Student: The target, molybdenum cofactor biosynthesis protein D from Caldiarchaeum subterraneum, offers greasy strand residues beside polar, charged loops. How can a nanobody cover the first while satisfying the second?

The target sequence: MAGGRLKILTKYYAVLRERVGKASEEFELPQGSTVIDFLEKLRQVYGGVLGDLFEGDGLRTGFALALNGESLDRKLWASTRLKDGDVVVVLPPIAGGYLKLGSLTPRWP

The starting nanobody: QLQLVESGGGLVQAGGSMRLSCAASRNYFIGIMGWHRQAPGKQRELVAKIVDGSTTYADSVKGRFTISRDNTKNTVYLQMNSLKVEDTAVYYCAADLLFLDKTYWGQGTQVTVSS

Predicted complex (target, then binder):
């Protein structure tokens, strides 16, 4: 096992959740990994069920990406280095009235 | 980082109205926005929250307070009508980012209701 690994949390919604069959997952990536490296890891693990969502080194047009809840412009994906504990979420295009967390259980009292 | 800026507080007579605003930083996916308040000597309590258009209110403010959200501005509002002395508190804007288990808080704004 290589030292200096990052633990990256991802969460799956909509078509990704259906095809992956999980609500969330943790990946390990080498230190220095970028958002594009995360997407490549995702493709390596789930290319059989998500392969049609990938295009080139990234995702098909219309997909968005959140890093720690913040929208990350596609042009920054290759240059954005990840940190241990980052939350990276791939968001499909808005279709059919998806609720982001429409069944949210309130965390607040 | 996400920042929440409250405005609109101040002094008002009982029976009056006041509107609070809270602007969140742009470019964030925000799942829950709302208001909590803390009166002197009491614990902070939920006043109102809004999740994708669905609203929830504390029993003590139902029928008097209305929360609304303008998603184009990442801004939440609290319209407070028929104010009572018991509504005197520091009001805090709060938000949870979508996908994270973390609540972000504003600095708070004082609301003082005089009789």
């Amino acid at each position: 096992m290589a030292g200096g690994r990052l633990k990256i949390l991802t969460k799956y919604y909509a078509v990704l959740r259906e095809r992956v069959g999980k609500a969330s997952e943790e990946f390990e990536l080498p230190q220095g990994s970028t958002v594009i490296d995360f997407l490549e890891k995702l493709r390596q693990v789930y290319g059989g069920v998500l392969g049609d969502l990938f295009e080139g080194d990234g995702l098909r047009t219309g997909f968005a990406l959140a890093l720690n809840g913040e929208s990350l412009d596609r042009k920054l994906w290759a240059s954005t280095r990840l940190k241990d504990g980052d939350v990276v979420v791939v968001l499909p295009p808005i279709a059919g009235g998806y609720l982001k967390l429409g069944s949210l259980t309130p965390r607040w009292p | 980082q996400l920042q929440l800026v409250e405005s609109g507080g101040g002094l008002v007579q009982a029976g009056g109205s006041m509107r609070l605003s809270c602007a969140a930083s742009r470019n964030y996916f925000i799942g829950i926005m709302g208001w909590h308040r803390q009166a002197p000597g009491k614990q902070r309590e939920l006043v109102a929250k809004i999740v994708d258009g669905s609203t929830t209110y504390a029993d003590s403010v139902k029928g008097r307070f209305t929360i609304s959200r303008d998603n184009t501005k990442n801004t939440v509002y609290l319209q407070m009508n028929s104010l009572k002395v018991e509504d005197t508190a520091v009001y805090y804007c709060a938000a949870d980012l979508l996908f994270l288990d973390k609540t972000y808080w504003g600095q708070g704004t004082q609301v003082t209701v005089s009789s």

Tutor: Comparing variants gives clues. All structures and outcomes here are a model's predictions, plausible but untested by experiment. Numbering runs sequentially along each chain, not by an antibody scheme. Each round mutates the reference, the best binder so far.

Student: Does Y to K at position 28, in CDR1, weaken or strengthen binding?

Tutor: It weakens predicted binding, so the start remains the reference. Y28 rests against target E70. Lysine might seem a natural partner for that acid, but the variant has no reliably modelled pose.

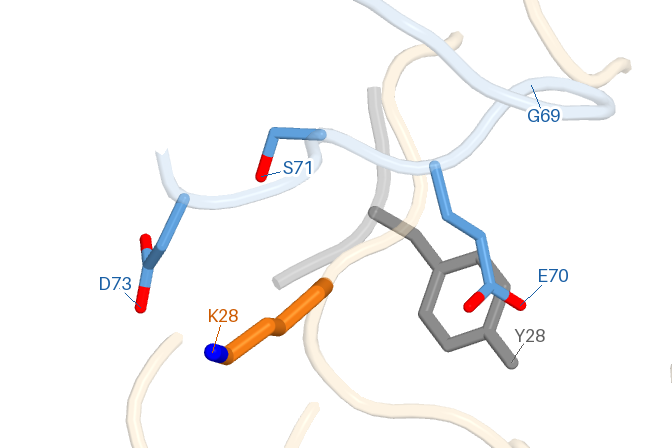
Y to K at 28, with the old side chain gray, the new orange, and target G69, E70, S71 and D73 blue. Only one of the repeated predictions is pictured each time, with dashes for its possible hydrogen bonds; the text follows the consensus of the predictions, so the two can differ.

Student: Up, down or flat: binding after F to Y at position 29, in CDR1, with L to V at 97, in CDR3?

Tutor: Far up in the prediction, making this the reference. Y29 keeps phenylalanine's contacts with target A66, S71 and L91 and its backbone hydrogen bond to G69, though it loses E70. V97 settles against target G69, which leucine only grazed. Neither mutation can take the credit alone.

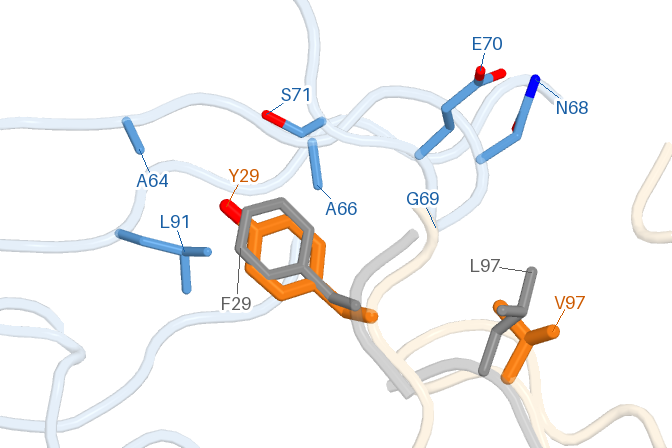
F to Y at 29 and L to V at 97, with target A66, G69, S71 and L91.

Student: How does I to W at position 30, in CDR1, with D to E at 52, in CDR2, compare with the reference?

Tutor: Its predicted affinity falls short. Neither residue at 30 holds a steady contact. E52 reaches target L101 and bonds to its backbone, but binder D96 and T103 lose their salt bridge and hydrogen bond to target R107, perhaps outweighing the gains.

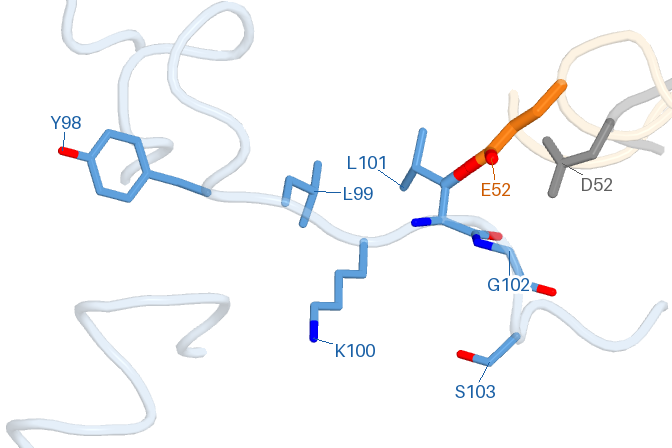
D to E at 52, with target K100, L101 and G102.

Student: Does Y to F at position 28 weaken or strengthen binding?

Tutor: Neither; predicted binding is steady, and tyrosine stays. Both rings lie against target G69 and E70, suggesting that the hydroxyl adds little in this design.

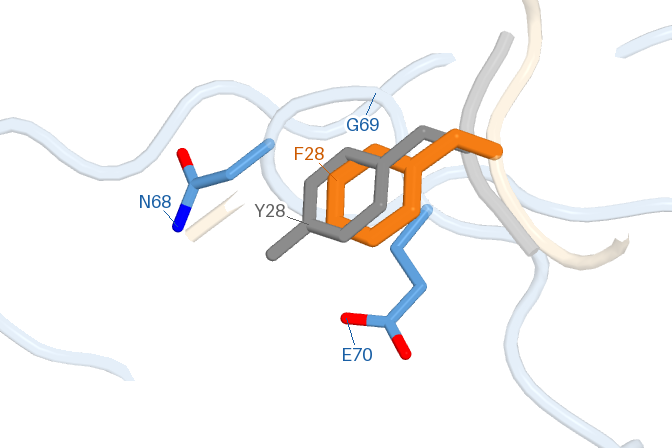
Y to F at 28, with target N68, G69 and E70.

Student: Up, down or flat after R to H at position 26, in CDR1?

Tutor: Flat, as modelled, so arginine stays. Neither side chain steadily engages the target. Binder T103 loses its hydrogen bond to target R107 at no evident cost.

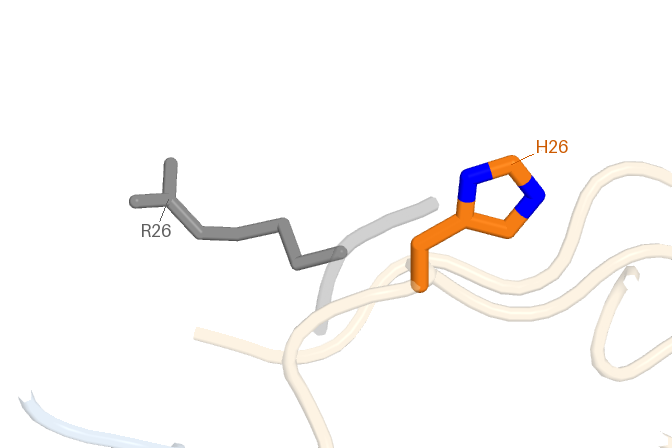
R to H at 26, with the old binder laid onto the new pose.

Student: How does Y to N at position 29 compare in affinity?

Tutor: It is predicted to fall short. Asparagine adds hydrogen bonds to target G69 and S71 but gives up the ring's packing against A66, S71 and L91. Polar bonds seem a poor substitute for covering that largely nonpolar patch.

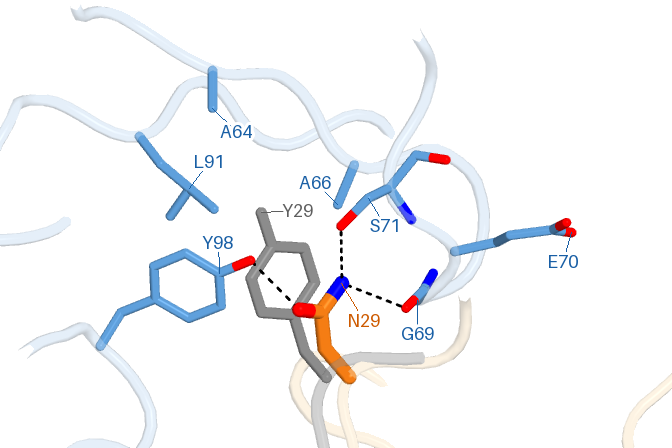
Y to N at 29, with target A66, G69, S71 and L91.

Student: Does Y to V at position 29 weaken or strengthen binding?

Tutor: It greatly weakens predicted binding, leaving no trustworthy pose. Valine is nonpolar, but probably too short to span target A66, S71 and L91 as the ring does.

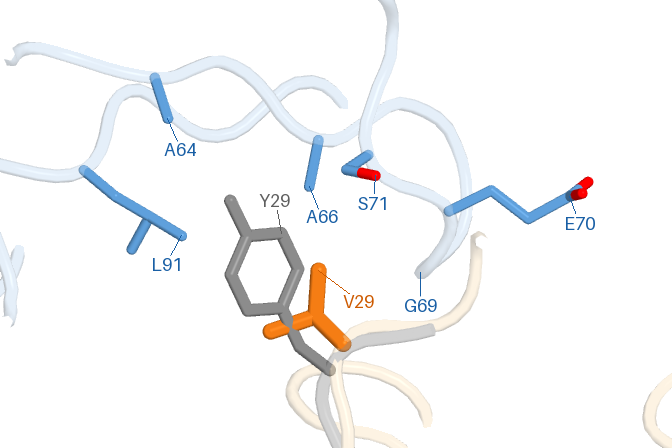
Y to V at 29, with target A66, S71 and L91.

Student: Up, down or flat after L to A at position 100, in CDR3?

Tutor: Far down, by prediction. Leucine covers target N68 and V87, whereas alanine reaches only N68. Neighbouring binder F99 also loses its backbone hydrogen bond to target K11, so leucine may help seat the loop.

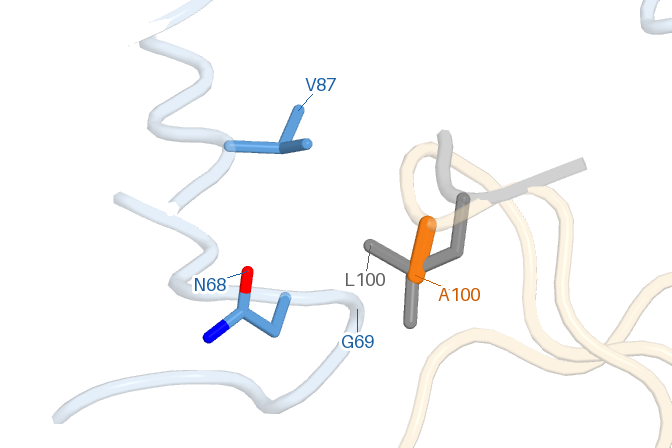
L to A at 100, with target N68, G69 and V87.

Student: How does V to K at position 97 compare with the reference?

Tutor: Its expected affinity falls far short. Valine sits against target G69, where a long, charged chain may not fit. Without a dependable pose, that remains a guess.

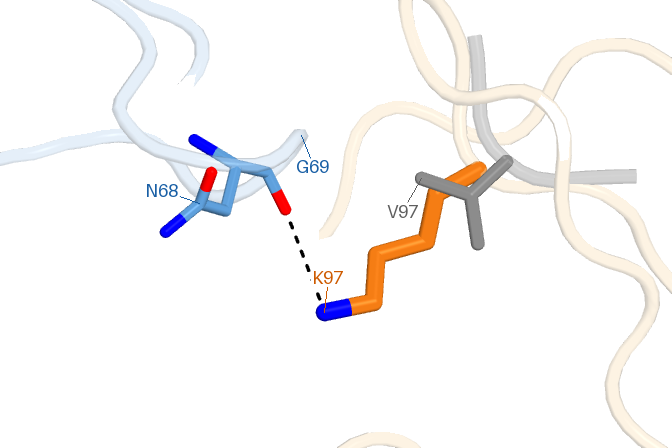
V to K at 97, with target N68 and G69.

Student: Does L to G at position 100 weaken or strengthen binding?

Tutor: It sharply weakens computed binding. The backbone bond to target K11 shifts from binder F99 to G100, and leucine's packing against target N68 and V87 disappears. As with alanine, missing nonpolar bulk is the likely cause.

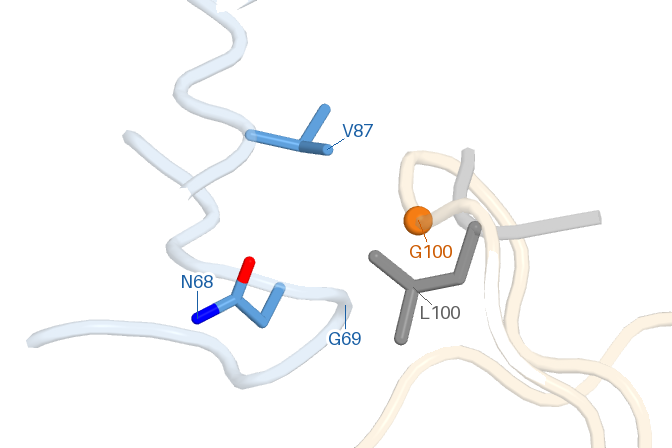
L to G at 100, with target N68, G69 and V87.

Student: Up, down or flat after V to G at position 51, in CDR2?

Tutor: Up, as predicted binding goes, and this becomes the reference. Valine only brushes target G102, and glycine L104, which explains little. Elsewhere, binder Y29 gains target Y98 and binder R69 gains target L99, so removing the branched side chain may let the partners settle together.

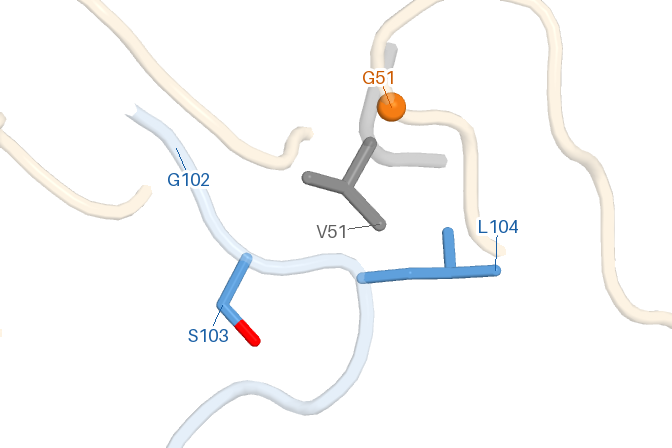
V to G at 51, with target G102, S103 and L104.

Student: How does Y to M at position 29 compare with that reference?

Tutor: It falls short in predicted affinity. Methionine keeps the backbone bond and still touches target S71, L91 and Y98, but loses A66 and E70. A flexible chain apparently covers this surface less well than a flat ring.

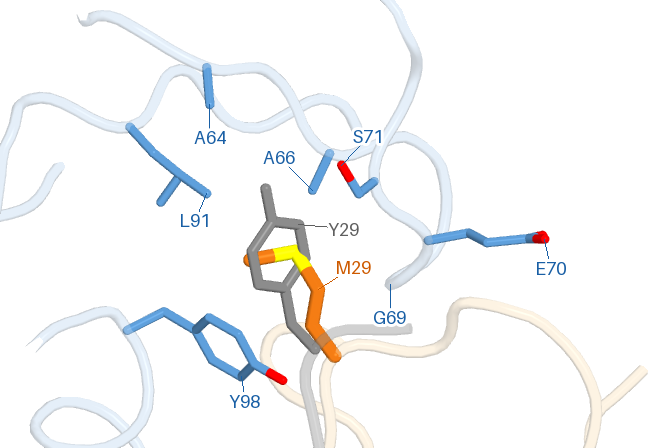
Y to M at 29, with target A66, E70, S71, L91 and Y98.

Student: Does G to Y at position 31, in CDR1, weaken or strengthen binding?

Tutor: It weakens modelled binding greatly. Glycine skims target L99; tyrosine meets target G102, while binder R69 loses L99. Those contacts hardly explain so large a drop, though the loop may need glycine's small size or flexibility.

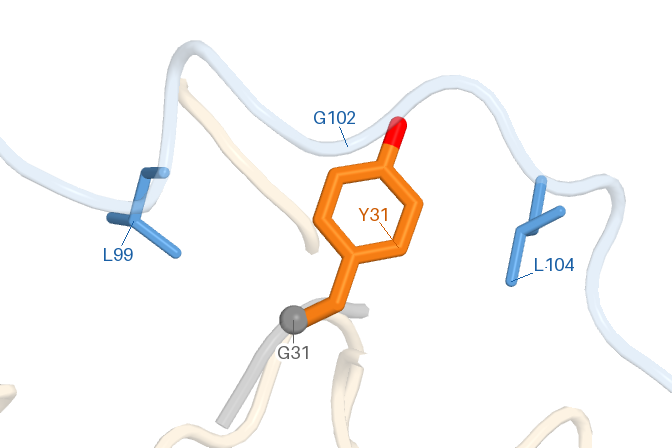
G to Y at 31, with target L99, G102 and L104.

Student: Up, down or flat after Y to R at position 28?

Tutor: Far down in the model, with no credible pose. Both positive side chains tried here do worse despite the nearby acid, suggesting that target G69 and E70 favor a ring lying against them.

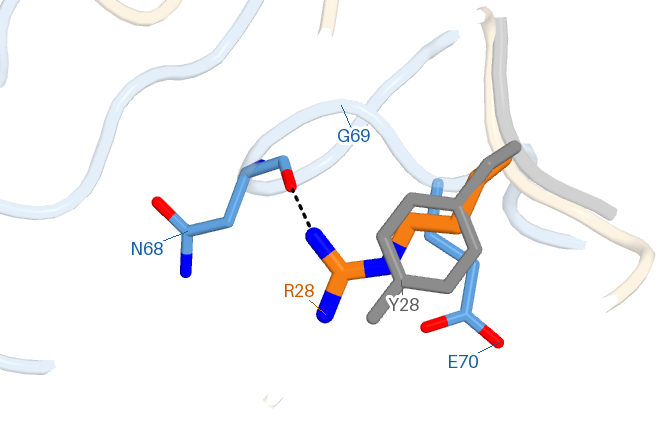
Y to R at 28, with target N68, G69 and E70.

Student: How does N to R at position 27 with Y to W at 29, both in CDR1, compare?

Tutor: Predicted affinity is below the reference. R27 keeps asparagine's contacts with target E70 and S71, and both new residues add hydrogen bonds to S71. However, W29 loses packing against target A66, E70 and S71, and binder D101 loses its salt bridge to target K11. Either mutation could be responsible.

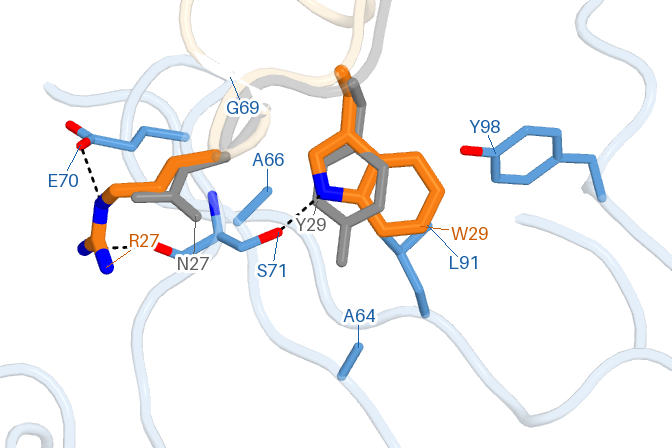
Y to W at 29 and N to R at 27, with target A66, E70, S71 and L91.

Student: Does G to Y at position 51 weaken or strengthen binding?

Tutor: It strengthens predicted binding and is carried forward. Where glycine scarcely reached target L104, tyrosine lies against L99, G102 and S103 and hydrogen-bonds to the backbones of L99 and G102. The backbone of binder I30 also bonds to target Y98. Valine's drawback may therefore have been its shape more than its size.

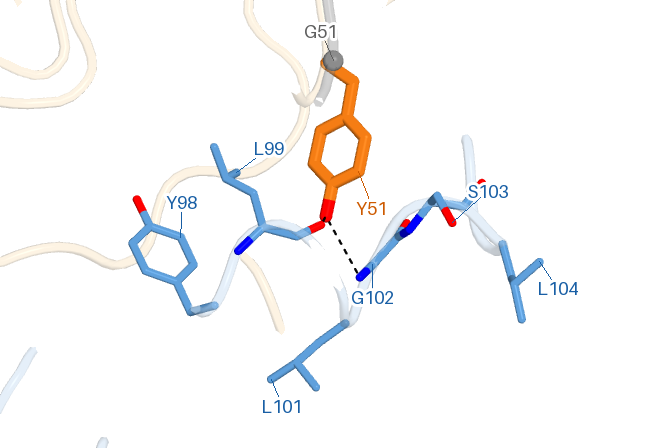
G to Y at 51, with target L99, G102 and S103.

Student: Up, down or flat after N to H at position 27 with F to V at 99, in CDR3?

Tutor: Predicted binding is far down. H27 loses asparagine's hydrogen bond to target E70. V99 retains target Y13 and V89 but misses A66, L91 and L101, which phenylalanine covered. Lost hydrophobic coverage is a plausible cause, although the two effects cannot be separated.

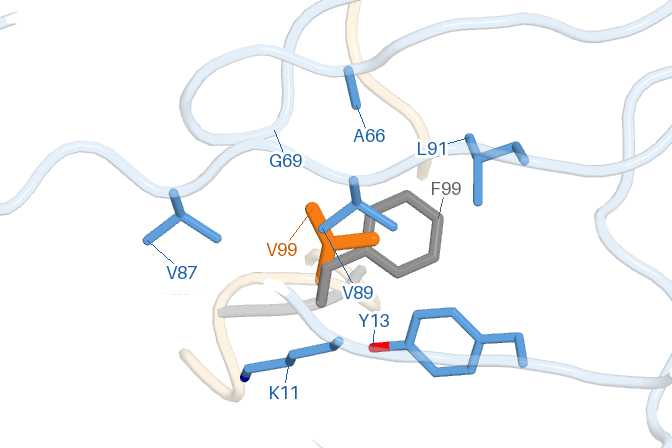
F to V at 99, with target Y13, A66, V89 and L91.

Student: How does G to N at position 31 with F to D at 99 compare?

Tutor: Its computed affinity falls far short, and no pose is convincing. Aspartate would put a charge against target A66, V89 and L91, where shedding water is costly. Replacing the glycine near target L99 may also hurt, as it did with tyrosine.

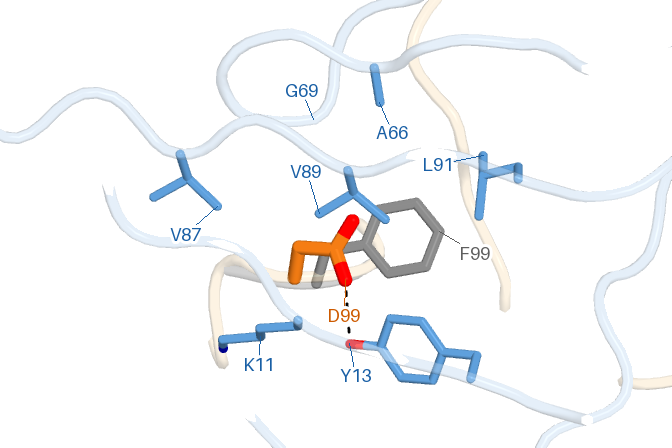
F to D at 99, with target Y13, A66, V89 and L91.

Student: Does N to D at position 27 with D to G at 101, in CDR3, weaken or strengthen binding?

Tutor: It greatly weakens predicted binding, and the pose shifts. N27 bonded to target E70 and S71, and D101 to target K11 and R107; neither replacement holds a steady contact. Repulsion from E70 and loss of the K11 salt bridge could both contribute.

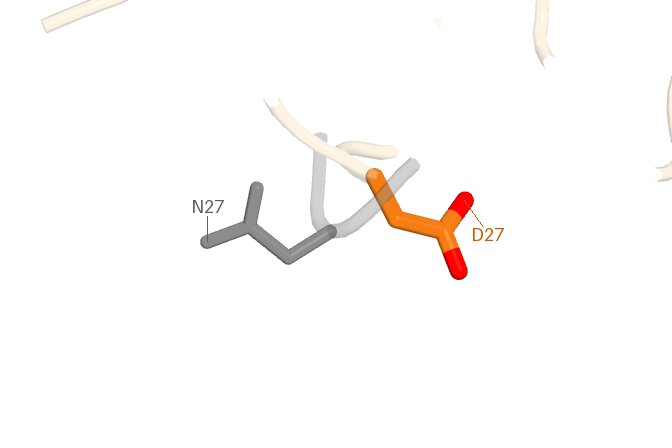
N to D at 27, with the old binder laid onto the new pose.

Student: Which design ranks highest overall?

Tutor: The one with F to Y at 29, V to Y at 51 and L to V at 97. It is predicted to bind far better than the start, with a confidently modelled interface.

Its sequence: QLQLVESGGGLVQAGGSMRLSCAASRNYYIGIMGWHRQAPGKQRELVAKIYDGSTTYADSVKGRFTISRDNTKNTVYLQMNSLKVEDTAVYYCAADVLFLDKTYWGQGTQVTVSS

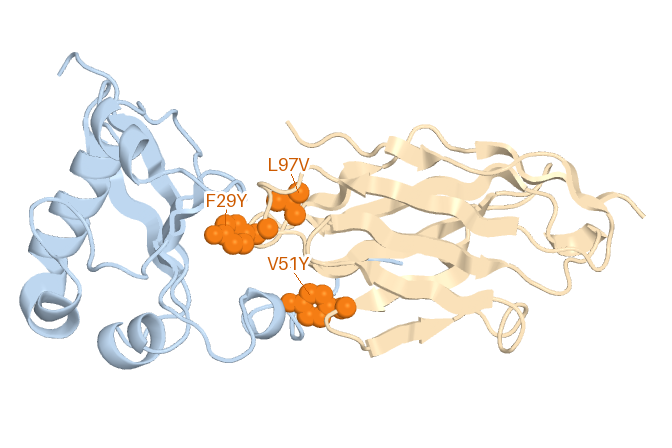
The final complex, target pale blue and binder pale orange, with side chains that differ from the start as orange spheres.

Student: What does this target want from a binder?

Tutor: The predictions favor rings at binder 29 and 99, tyrosine and phenylalanine, sharing the nonpolar patch around target A66 and L91. They favor tyrosine or phenylalanine at 28 against target G69 and E70, tyrosine at 51 to reach the target backbone, compact valine at 97, and leucine at 100 over target V87.

Around these, binder N27 hydrogen-bonds to target E70 and S71, while binder D52, D96 and D101 pair with target K100, R107 and K11. Binder I32, H36, K49, A94 and T103 surround target W108. No single mutation isolates the worth of those contacts.

The predictions argue against positive charge at 28 or 97, bulk at 31, shrinking 100, and giving up the ring at 29. On the weaker evidence of paired mutations, they also discourage a small or acidic residue at 99, and an acid at 27 combined with losing the one at 101.